Scientist: The target is a flavodoxin domain-containing protein from Corynebacterium.

Target sequence: MKSVIITESYFGNTATIAEELAAGLTDAGAEATVLTAEDALNGPGSSADLVILAAPTHNMGLPTEKTRAQATEKGAGRGSGAGVREWIDAASGSDARIIAVSTTTGGFMAGSAAKAAVKALKKKGVTADRGEDFTVTDVPGPLAEGEKERARAWARTLL

Starting antibody Fv, numbered sequentially along each chain: VH: EVQLQQSGAELVKPGASVKLSCKASGYTLTNLKVYWVKQRPGQGPEWIGEIDTADDDTKFNEKFKSKATLTVDKSSSTAYIQLSSLTSEDSAVYYCSSVRYSFYLGRLYYYWGQGTTLTVSS VL: DVVMTQTPKFLLVSAGDRVTITCKASQSVDYYVAWYQQKPGQSPKLLIYYASRRYTGVPDRFTGSGYGTDFTFTISAVQAEDLAVYFCQQGKSYPLTFGGGTKLEIK

Predicted complex (target, then binder):
Amino acid sequence: MKSVIITESYFGNTATIAEELAAGLTDAGAEATVLTAEDALNGPGSSADLVILAAPTHNMGLPTEKTRAQATEKGAGRGSGAGVREWIDAASGSDARIIAVSTTTGGFMAGSAAKAAVKALKKKGVTADRGEDFTVTDVPGPLAEGEKERARAWARTLL
Amino acid sequence: EVQLQQSGAELVKPGASVKLSCKASGYTLTNLKVYWVKQRPGQGPEWIGEIDTADDDTKFNEKFKSKATLTVDKSSSTAYIQLSSLTSEDSAVYYCSSVRYSFYLGRLYYYWGQGTTLTVSS
Amino acid sequence: DVVMTQTPKFLLVSAGDRVTITCKASQSVDYYVAWYQQKPGQSPKLLIYYASRRYTGVPDRFTGSGYGTDFTFTISAVQAEDLAVYFCQQGKSYPLTFGGGTKLEIK
């Protein structure tokens, strides 16, 4: 089983979740590779049986060029560039199972980048499932206690 | 000036339906959630449900799922609740609210309408 | 459904007094609790969200704390304008649910 986690992260929280998901898939016997969305778009294509999209929630949905630039202004590592939104824009029909996950502040006030990703893929005729949302306690983080463990455990169930 | 303005009071007969409106001024109802709340005199509010304006997805309190329909007209920045098969138990003040968390500012935008009084009189 | 048990139901206090209101959730709601003030004839106004964060423009005398099932809302020095009903709301689990409210009166 070959899997890829395609991630976009500005404060490290979503990248950490992506690493835990890869570890959980490896625990379950899969090959798991973590790529940034930018690297996935710029690199050679690859076939995978499972694709996990992992993105932080900006406002109510996926990061945009504007919100990526705002993250850089607030001290995030890399600024604007291609992300999960752009990966979805380039997506075409595929036999791969696609699951979207996100990081979010959670609760009734928060949106979900995972929900937005599934909707965007559906508009392109690409089937995807909404996976889990993982909680950050504030915009720069950290991840809420137990969320790393929850991500790894959840990933073990995907195979 | 940012605000939610709700439609005026309604007096209706049992068995009828009514559609209440909630119009945003000073902002648009895009990429946010609109909530609806029922409040009877002397009681705490009850959450009816929500609509996500990005995709019109709705969630309901099961108590209201067959009673209420939620919609948004994005071109007019107006949210609606339609209440059907009205009874005296539906007499209450109905509030809309909108909520969005701004990533850039790390700031919550949470507005409430002034409420619409619905009276169902036999 | 998550039940929010709010106490006390009623408070009569003097200006300057410290007020404490509690909400207990029937199951954990982490920090997803909001506190509202509702004056007679008005819509609810948000004071506190995420258990302890003050909404924009809310005076420092209003504070909140808690995690899990036990939540506390405090007014450090009550003013005459604080006459209202106060209620909590959990926002973790659907349906969203409110406490029964605390009516605050000033002598």

Colleague: All the structures and binding outcomes here are computer predictions, not measurements.

Scientist: With H: and L: marking the antibody's heavy and light chains, and target residues unprefixed, what's the binding outcome of H:Lys33Tyr + L:Arg53Lys?

Colleague: A predicted reduction. In CDR-H1, tyrosine keeps the packing on Met60 but loses the lysine's hydrogen bond to the Ala110 backbone. In CDR-L2, lysine still bonds to the Thr137 backbone but lacks the arginine's salt bridge with Asp138. Either loss could be responsible. The starting design remains the template, our best so far.

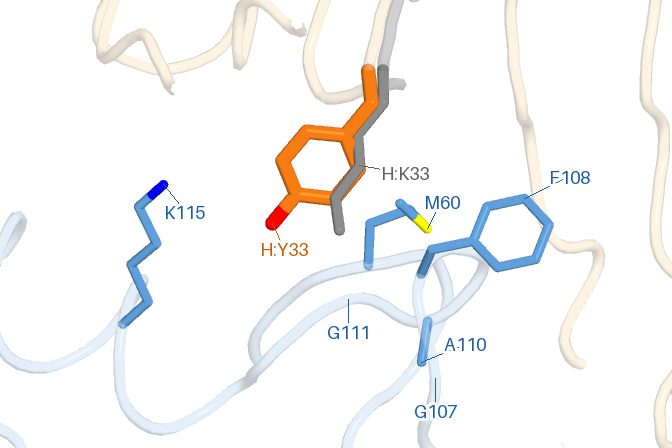
H:Lys33Tyr near Met60 and Ala110, with the old side chain gray, the new one orange and target residues blue. The close-ups each come from a single predicted structure, whose polar contacts are dashed; only those that persist from model to model count as bonds in the text.

Scientist: How does H:Phe103Asp look for binding?

Colleague: Promising: predicted binding improves, and this becomes the template. The CDR-H3 phenylalanine lies against Phe11, His58, Ala71 and Val139, with a backbone hydrogen bond to Asn59, whereas aspartate rests on Thr57. Meanwhile H:Tyr101 reaches Thr105, and H:Tyr104 gains packing on His58 and a hydrogen bond to Asn59. The smaller residue probably lets its neighbors settle against the target.

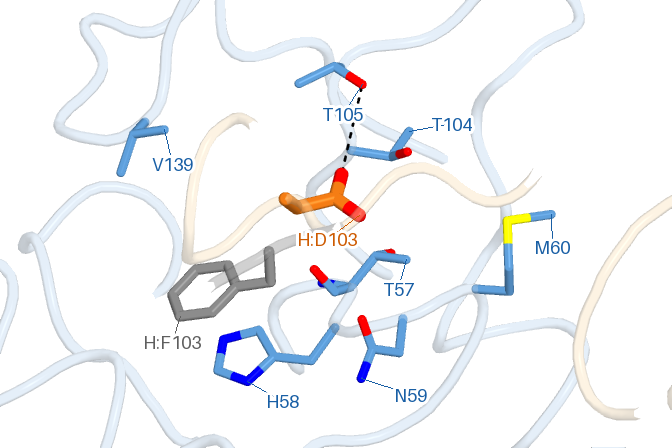
H:Phe103Asp beside Thr57, His58, Asn59 and Val139.

Scientist: Will H:Tyr104Pro let the binder engage the target more strongly?

Colleague: No, far less strongly in the prediction, with no reliable placement for the antibody. The tyrosine contacts His58 and Thr67, and both packs against and hydrogen bonds to Asn59 and Gln70. Proline lacks that reach and polar tip, and may also distort CDR-H3. We keep the tyrosine.

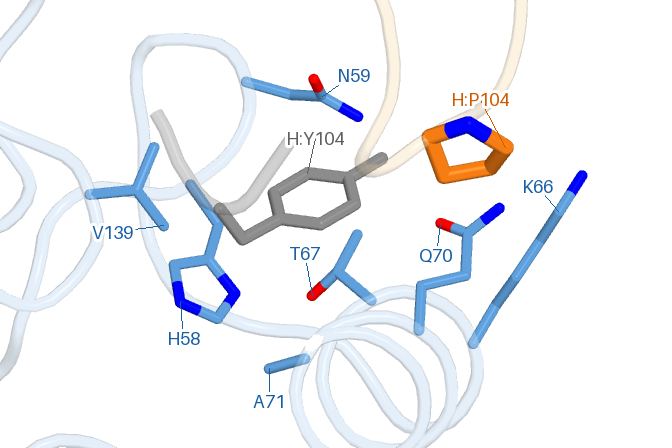
H:Tyr104Pro overlaid on the template's pose, near His58, Asn59, Thr67 and Gln70.

Scientist: What's the binding outcome of L:Tyr49Val?

Colleague: A large predicted reduction, and the way the proteins meet becomes uncertain. This framework tyrosine presses against Met109 in a target loop. Valine is hydrophobic too, but probably too short to cover the methionine. The template stands.

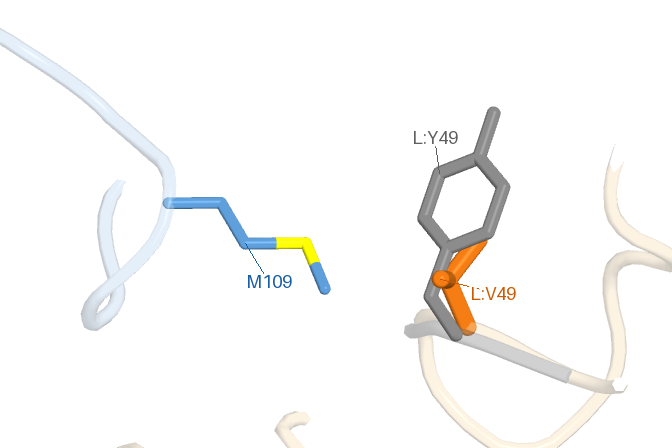
L:Tyr49Val overlaid on the template's pose, beside Met109.

Scientist: How does H:Leu32Ser + H:Leu108Phe look for binding?

Colleague: Very poor; predicted binding deteriorates sharply, so we keep neither. H:Leu32 only grazes Met60, and serine makes no lasting contact. In CDR-H3, phenylalanine meets Met109 just as leucine does. However, H:Tyr101 moves from Thr105 toward Asn59, Met60 and Met109, H:Lys33 loses its bond to Ala110, and H:Asp57 stops packing on Lys115. Either mutation could be unsettling the loops.

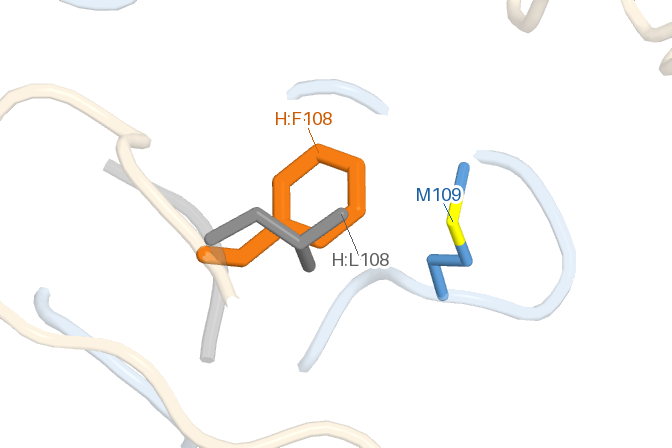
H:Leu108Phe beside Met109.

Scientist: Will L:Leu96Lys let the binder engage the target more strongly?

Colleague: No, the model expects much weaker engagement. This CDR-L3 leucine lies against Phe108. Lysine still touches the ring, but H:Tyr110 and L:Gln89 lose it, and H:Leu105 leaves Lys74. A charge is probably costly in the largely hydrophobic pocket that holds Phe108. Leucine stays.

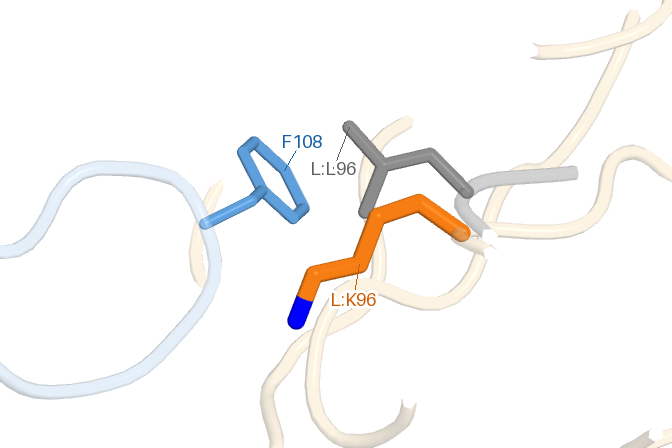
L:Leu96Lys beside Phe108.

Scientist: What's the binding outcome of H:Asp103Phe + H:Gly106Ser?

Colleague: A predicted reduction, so the template holds. Phenylalanine recovers its original contacts, while the gains at H:Tyr101 and H:Tyr104 from round two disappear. Serine only brushes Val139, as glycine does, along with Lys74, and L:Leu46 picks up Met109. This fits the idea that bulk at H:103 hinders its neighbors, though the serine may contribute.

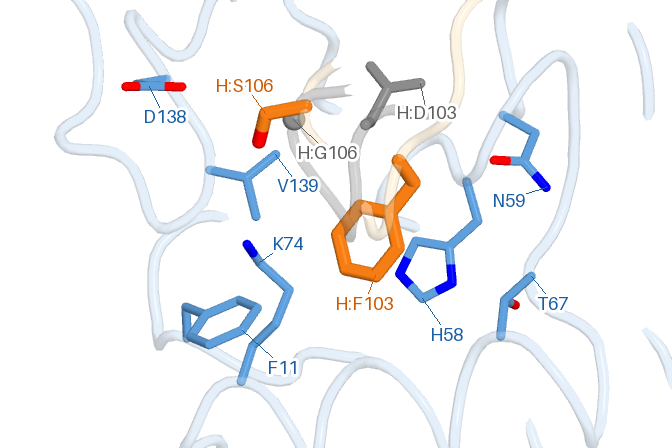
H:Asp103Phe + H:Gly106Ser near Phe11, His58, Asn59, Lys74 and Val139.

Scientist: How does H:Asp52Phe look for binding?

Colleague: Unremarkable, with predicted binding essentially unchanged. This CDR-H2 position trades a salt bridge with Lys115 for packing on Met60. The new contact may offset the loss, especially as H:Asp55 and H:Asp57 also pair with that lysine. The template keeps its aspartate.

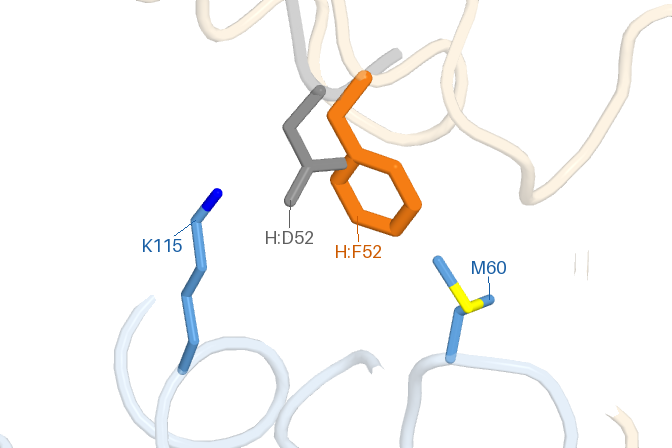
H:Asp52Phe near Met60 and Lys115.

Scientist: Will H:Asp57Pro + L:Tyr31His let the binder engage the target more strongly?

Colleague: No, far less strongly by prediction, and no dependable complex emerges. H:Asp57 packs on Lys115 and forms a salt bridge with it, while L:Tyr31 in CDR-L1 skims Thr105 and the stretch from Thr135 to Thr137. Proline removes a charge and constrains the backbone, which makes it a suspect, but the histidine isn't tested separately. Both are dropped.

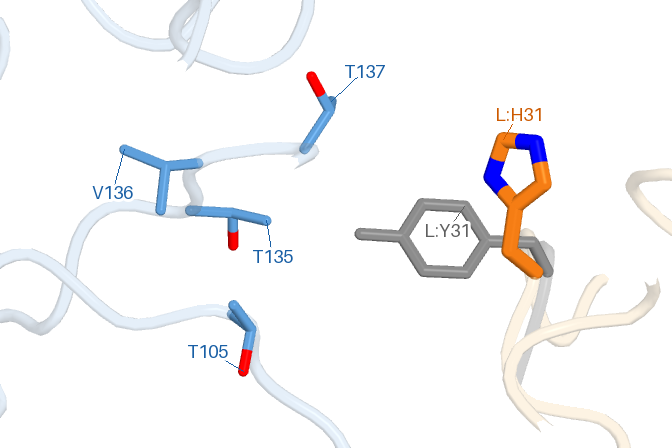
L:Tyr31His overlaid on the template's pose, near Thr105, Thr135, Val136 and Thr137.

Scientist: What's the binding outcome of L:Tyr32Thr + L:Arg53His?

Colleague: A steep predicted reduction, and we keep neither. L:Tyr32 lies over Gly106 and Gly107 and hydrogen bonds to the Thr105 backbone; threonine makes no stable contact. Glycines leave the backbone exposed, which likely suits a flat ring. Histidine touches Thr137 without the arginine's hydrogen bond, and H:Asp57 loses its packing on Lys115. The two mutations' shares can't be separated.

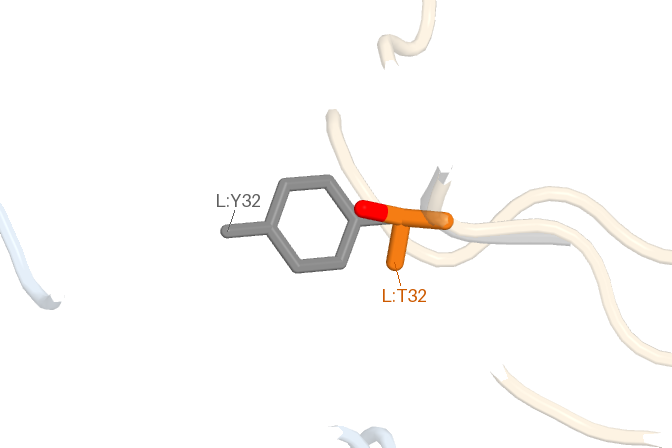
L:Tyr32Thr with the template overlaid on the new pose, and no target residue close enough to draw.

Scientist: How does H:Gly106Tyr look for binding?

Colleague: Poor; predicted binding deteriorates. Where glycine hardly reaches Val139, tyrosine packs on it and on Val136, but the antibody shifts. H:Lys33 and H:Tyr35 gain Met109, and H:Asp55 pairs with Lys119, yet H:Tyr104 loses His58 and its hydrogen bonds to Asn59 and Gln70. The added bulk seems to displace more valuable contacts, so glycine stays.

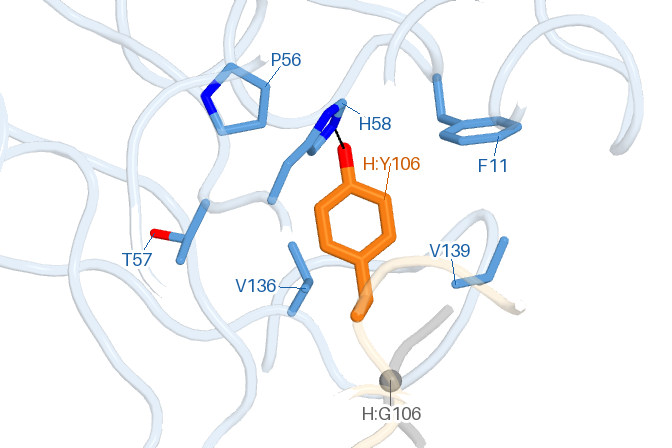
H:Gly106Tyr with the template overlaid on the new pose, near His58, Val136 and Val139.

Scientist: Will H:Asn31Ala + H:Ala54Arg let the binder engage the target more strongly?

Colleague: No, it's predicted to engage far less strongly, with no trustworthy binding arrangement. H:Asn31 has only glancing contact with Asn59 and Met60, while the H:Ala54 backbone hydrogen bonds to Lys119. Arginine there would bring positive charge toward a lysine-bearing helix, so repulsion is plausible, though unproven with two mutations at once. The template is unchanged.

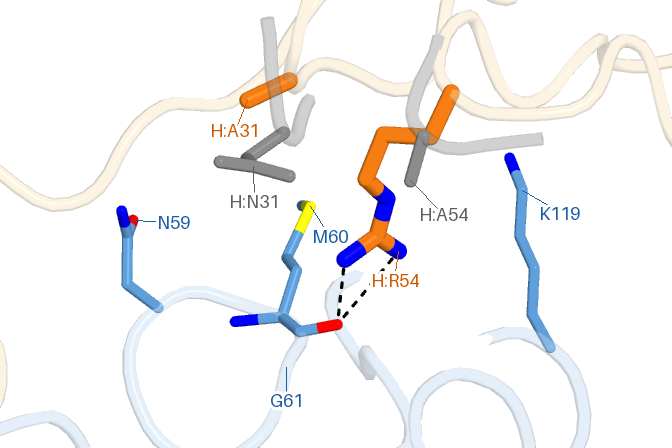
H:Asn31Ala + H:Ala54Arg near Asn59, Met60 and Lys119.

Scientist: What's the binding outcome of H:Asp55Trp?

Colleague: A predicted reduction. Aspartate forms a salt bridge with Lys115 and packs on Lys119; tryptophan lies on Ala116 and Lys119 without the bridge. H:Asp57 gives up packing on Lys115 and gains a bridge to Lys119, and L:Tyr31 bonds to the Thr105 backbone. Those gains apparently don't make up for the missing charge, and we retain the aspartate.

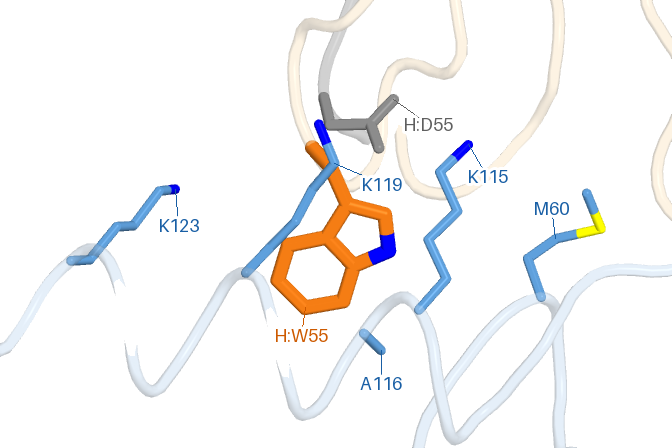
H:Asp55Trp near Lys115, Ala116 and Lys119.

Scientist: How does H:Tyr104His + L:Tyr50Leu look for binding?

Colleague: Promising: modelled binding improves, and the pair enters the template. Histidine keeps the packing on His58 and Thr67 and the hydrogen bond to Gln70, but lets go of Asn59. In CDR-L2, leucine gives up the tyrosine's hydrogen bonds to Thr105 and the Gly106 backbone, and packs on Met109 instead. H:Leu105 gains Gln70, while H:Tyr110 loses Met109 and L:Gln89 loses Phe108. Leucine may suit the methionine, and histidine may fit more compactly, but neither can take the credit alone.

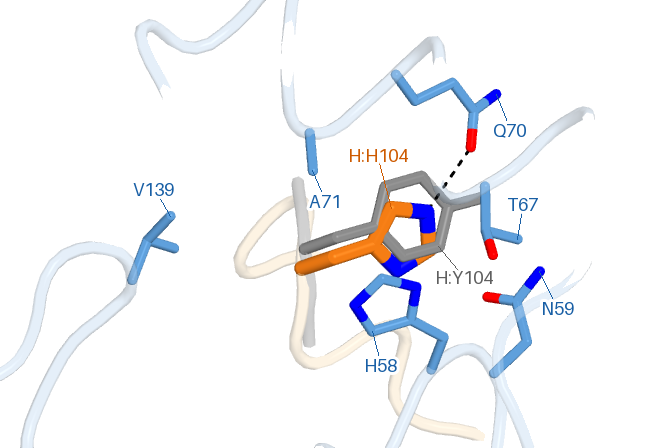
H:Tyr104His near His58, Asn59, Thr67 and Gln70.

Scientist: Will H:Lys33Met + H:Tyr101Met let the binder engage the target more strongly?

Colleague: No, much less strongly in the model, so both are discarded. H:Lys33 touches Met60 and hydrogen bonds to the Phe108 and Ala110 backbones; methionine can't donate those bonds and packs on Met109. H:101 moves from Thr105 and Met109 to Met60. H:Tyr35 loses its bond to Phe108 and L:Leu50 leaves Met109, though H:Tyr110 and L:Gln89 recover their earlier contacts. Lost backbone bonding may matter, as in round one, but H:Lys33 is never changed alone.

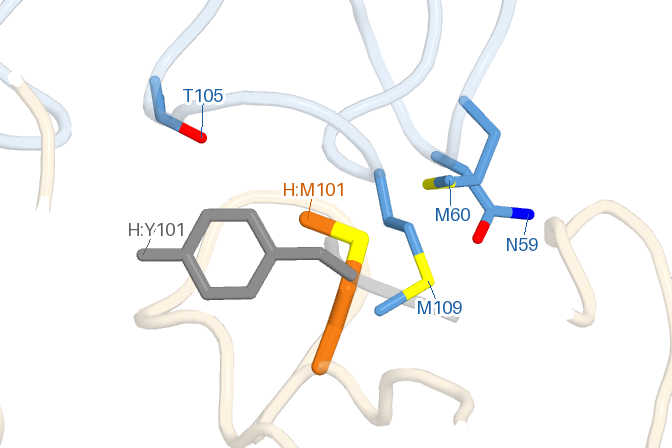
H:Tyr101Met near Met60, Thr105 and Met109.

Scientist: What's the binding outcome of H:Asp55Asn?

Colleague: A large predicted reduction, leaving the antibody's position in doubt. Asparagine is almost the same size as aspartate but can't form its salt bridge with Lys115. Together with the tryptophan result, this suggests that the charge itself matters; tryptophan's extra packing may soften its loss. Aspartate stays.

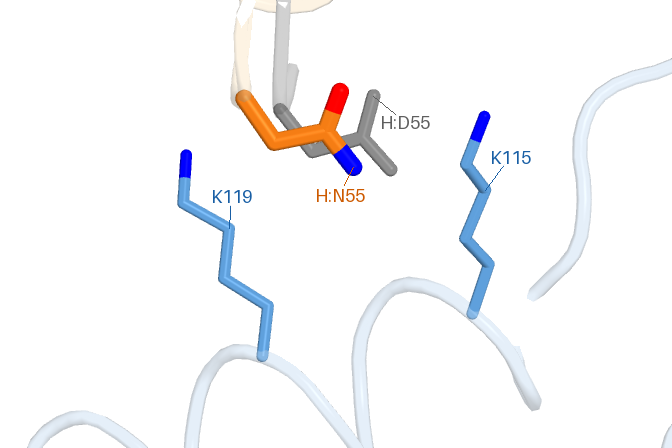
H:Asp55Asn overlaid on the template's pose, near Lys115 and Lys119.

Scientist: How does H:Ala54Gly + H:Asp103Trp look for binding?

Colleague: Very poor; computed binding falls sharply, and we keep neither. Glycine preserves the backbone bond to Lys119. In this template, H:Asp103 rests on Thr57 and hydrogen bonds to Thr105's side chain and backbone. Tryptophan trades those bonds for one to the Asp138 backbone and spreads over Phe11, Thr105, Val136, Asp138 and Val139, while L:Arg53 loses its bond to Thr137. Again an aromatic seems to suit H:103 less than aspartate, although glycine could also loosen CDR-H2.

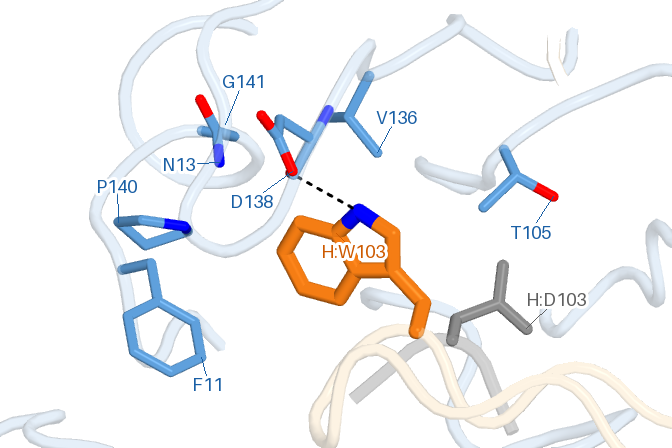
H:Asp103Trp near Phe11, Thr105, Val136 and Asp138.

Scientist: Which design is best overall?

Colleague: The one carrying H:Phe103Asp + H:Tyr104His + L:Tyr50Leu. Its predicted binding is far better than the starting design's, and its interface is modelled with confidence.

Final sequences: VH: EVQLQQSGAELVKPGASVKLSCKASGYTLTNLKVYWVKQRPGQGPEWIGEIDTADDDTKFNEKFKSKATLTVDKSSSTAYIQLSSLTSEDSAVYYCSSVRYSDHLGRLYYYWGQGTTLTVSS VL: DVVMTQTPKFLLVSAGDRVTITCKASQSVDYYVAWYQQKPGQSPKLLIYLASRRYTGVPDRFTGSGYGTDFTFTISAVQAEDLAVYFCQQGKSYPLTFGGGTKLEIK

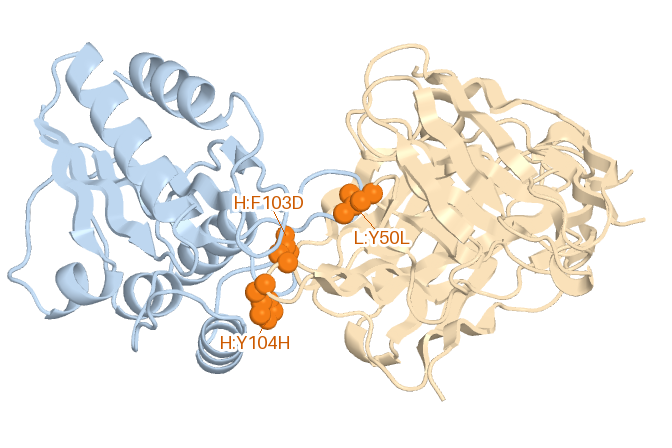
The whole final complex, with the target pale blue, the binder pale orange and side chains that differ from the start as orange spheres.

Scientist: So what does this target want from a binder?

Colleague: The predictions favor a close grip on the loop from Thr105 to Ala110. Phe108 suits an uncharged pocket of H:Tyr35, H:Tyr110 and L:Leu96, and Met109 suits hydrophobic cover from L:Tyr49, L:Leu50, H:Val99, H:Tyr101 and H:Leu108. The loop's backbone takes hydrogen bonds from H:Lys33, H:Tyr35, L:Tyr32 and L:Gly91.

Around that core, they favor acidic CDR-H2 residues facing Lys115, especially H:Asp55, with H:Asp52 more replaceable. L:Arg53 appears to suit Thr137 and Asp138. In CDR-H3, they prefer a small aspartate at H:103 by Thr57 and Thr105, a hydrogen-bonding ring at H:104 by His58 and Gln70, and glycine at H:106.

They disfavor charge in the Phe108 pocket, a short side chain at L:49, a neutral H:55, proline at H:104, and bulky aromatics at H:103 or H:106, where extra packing comes at the cost of hydrogen bonds nearby.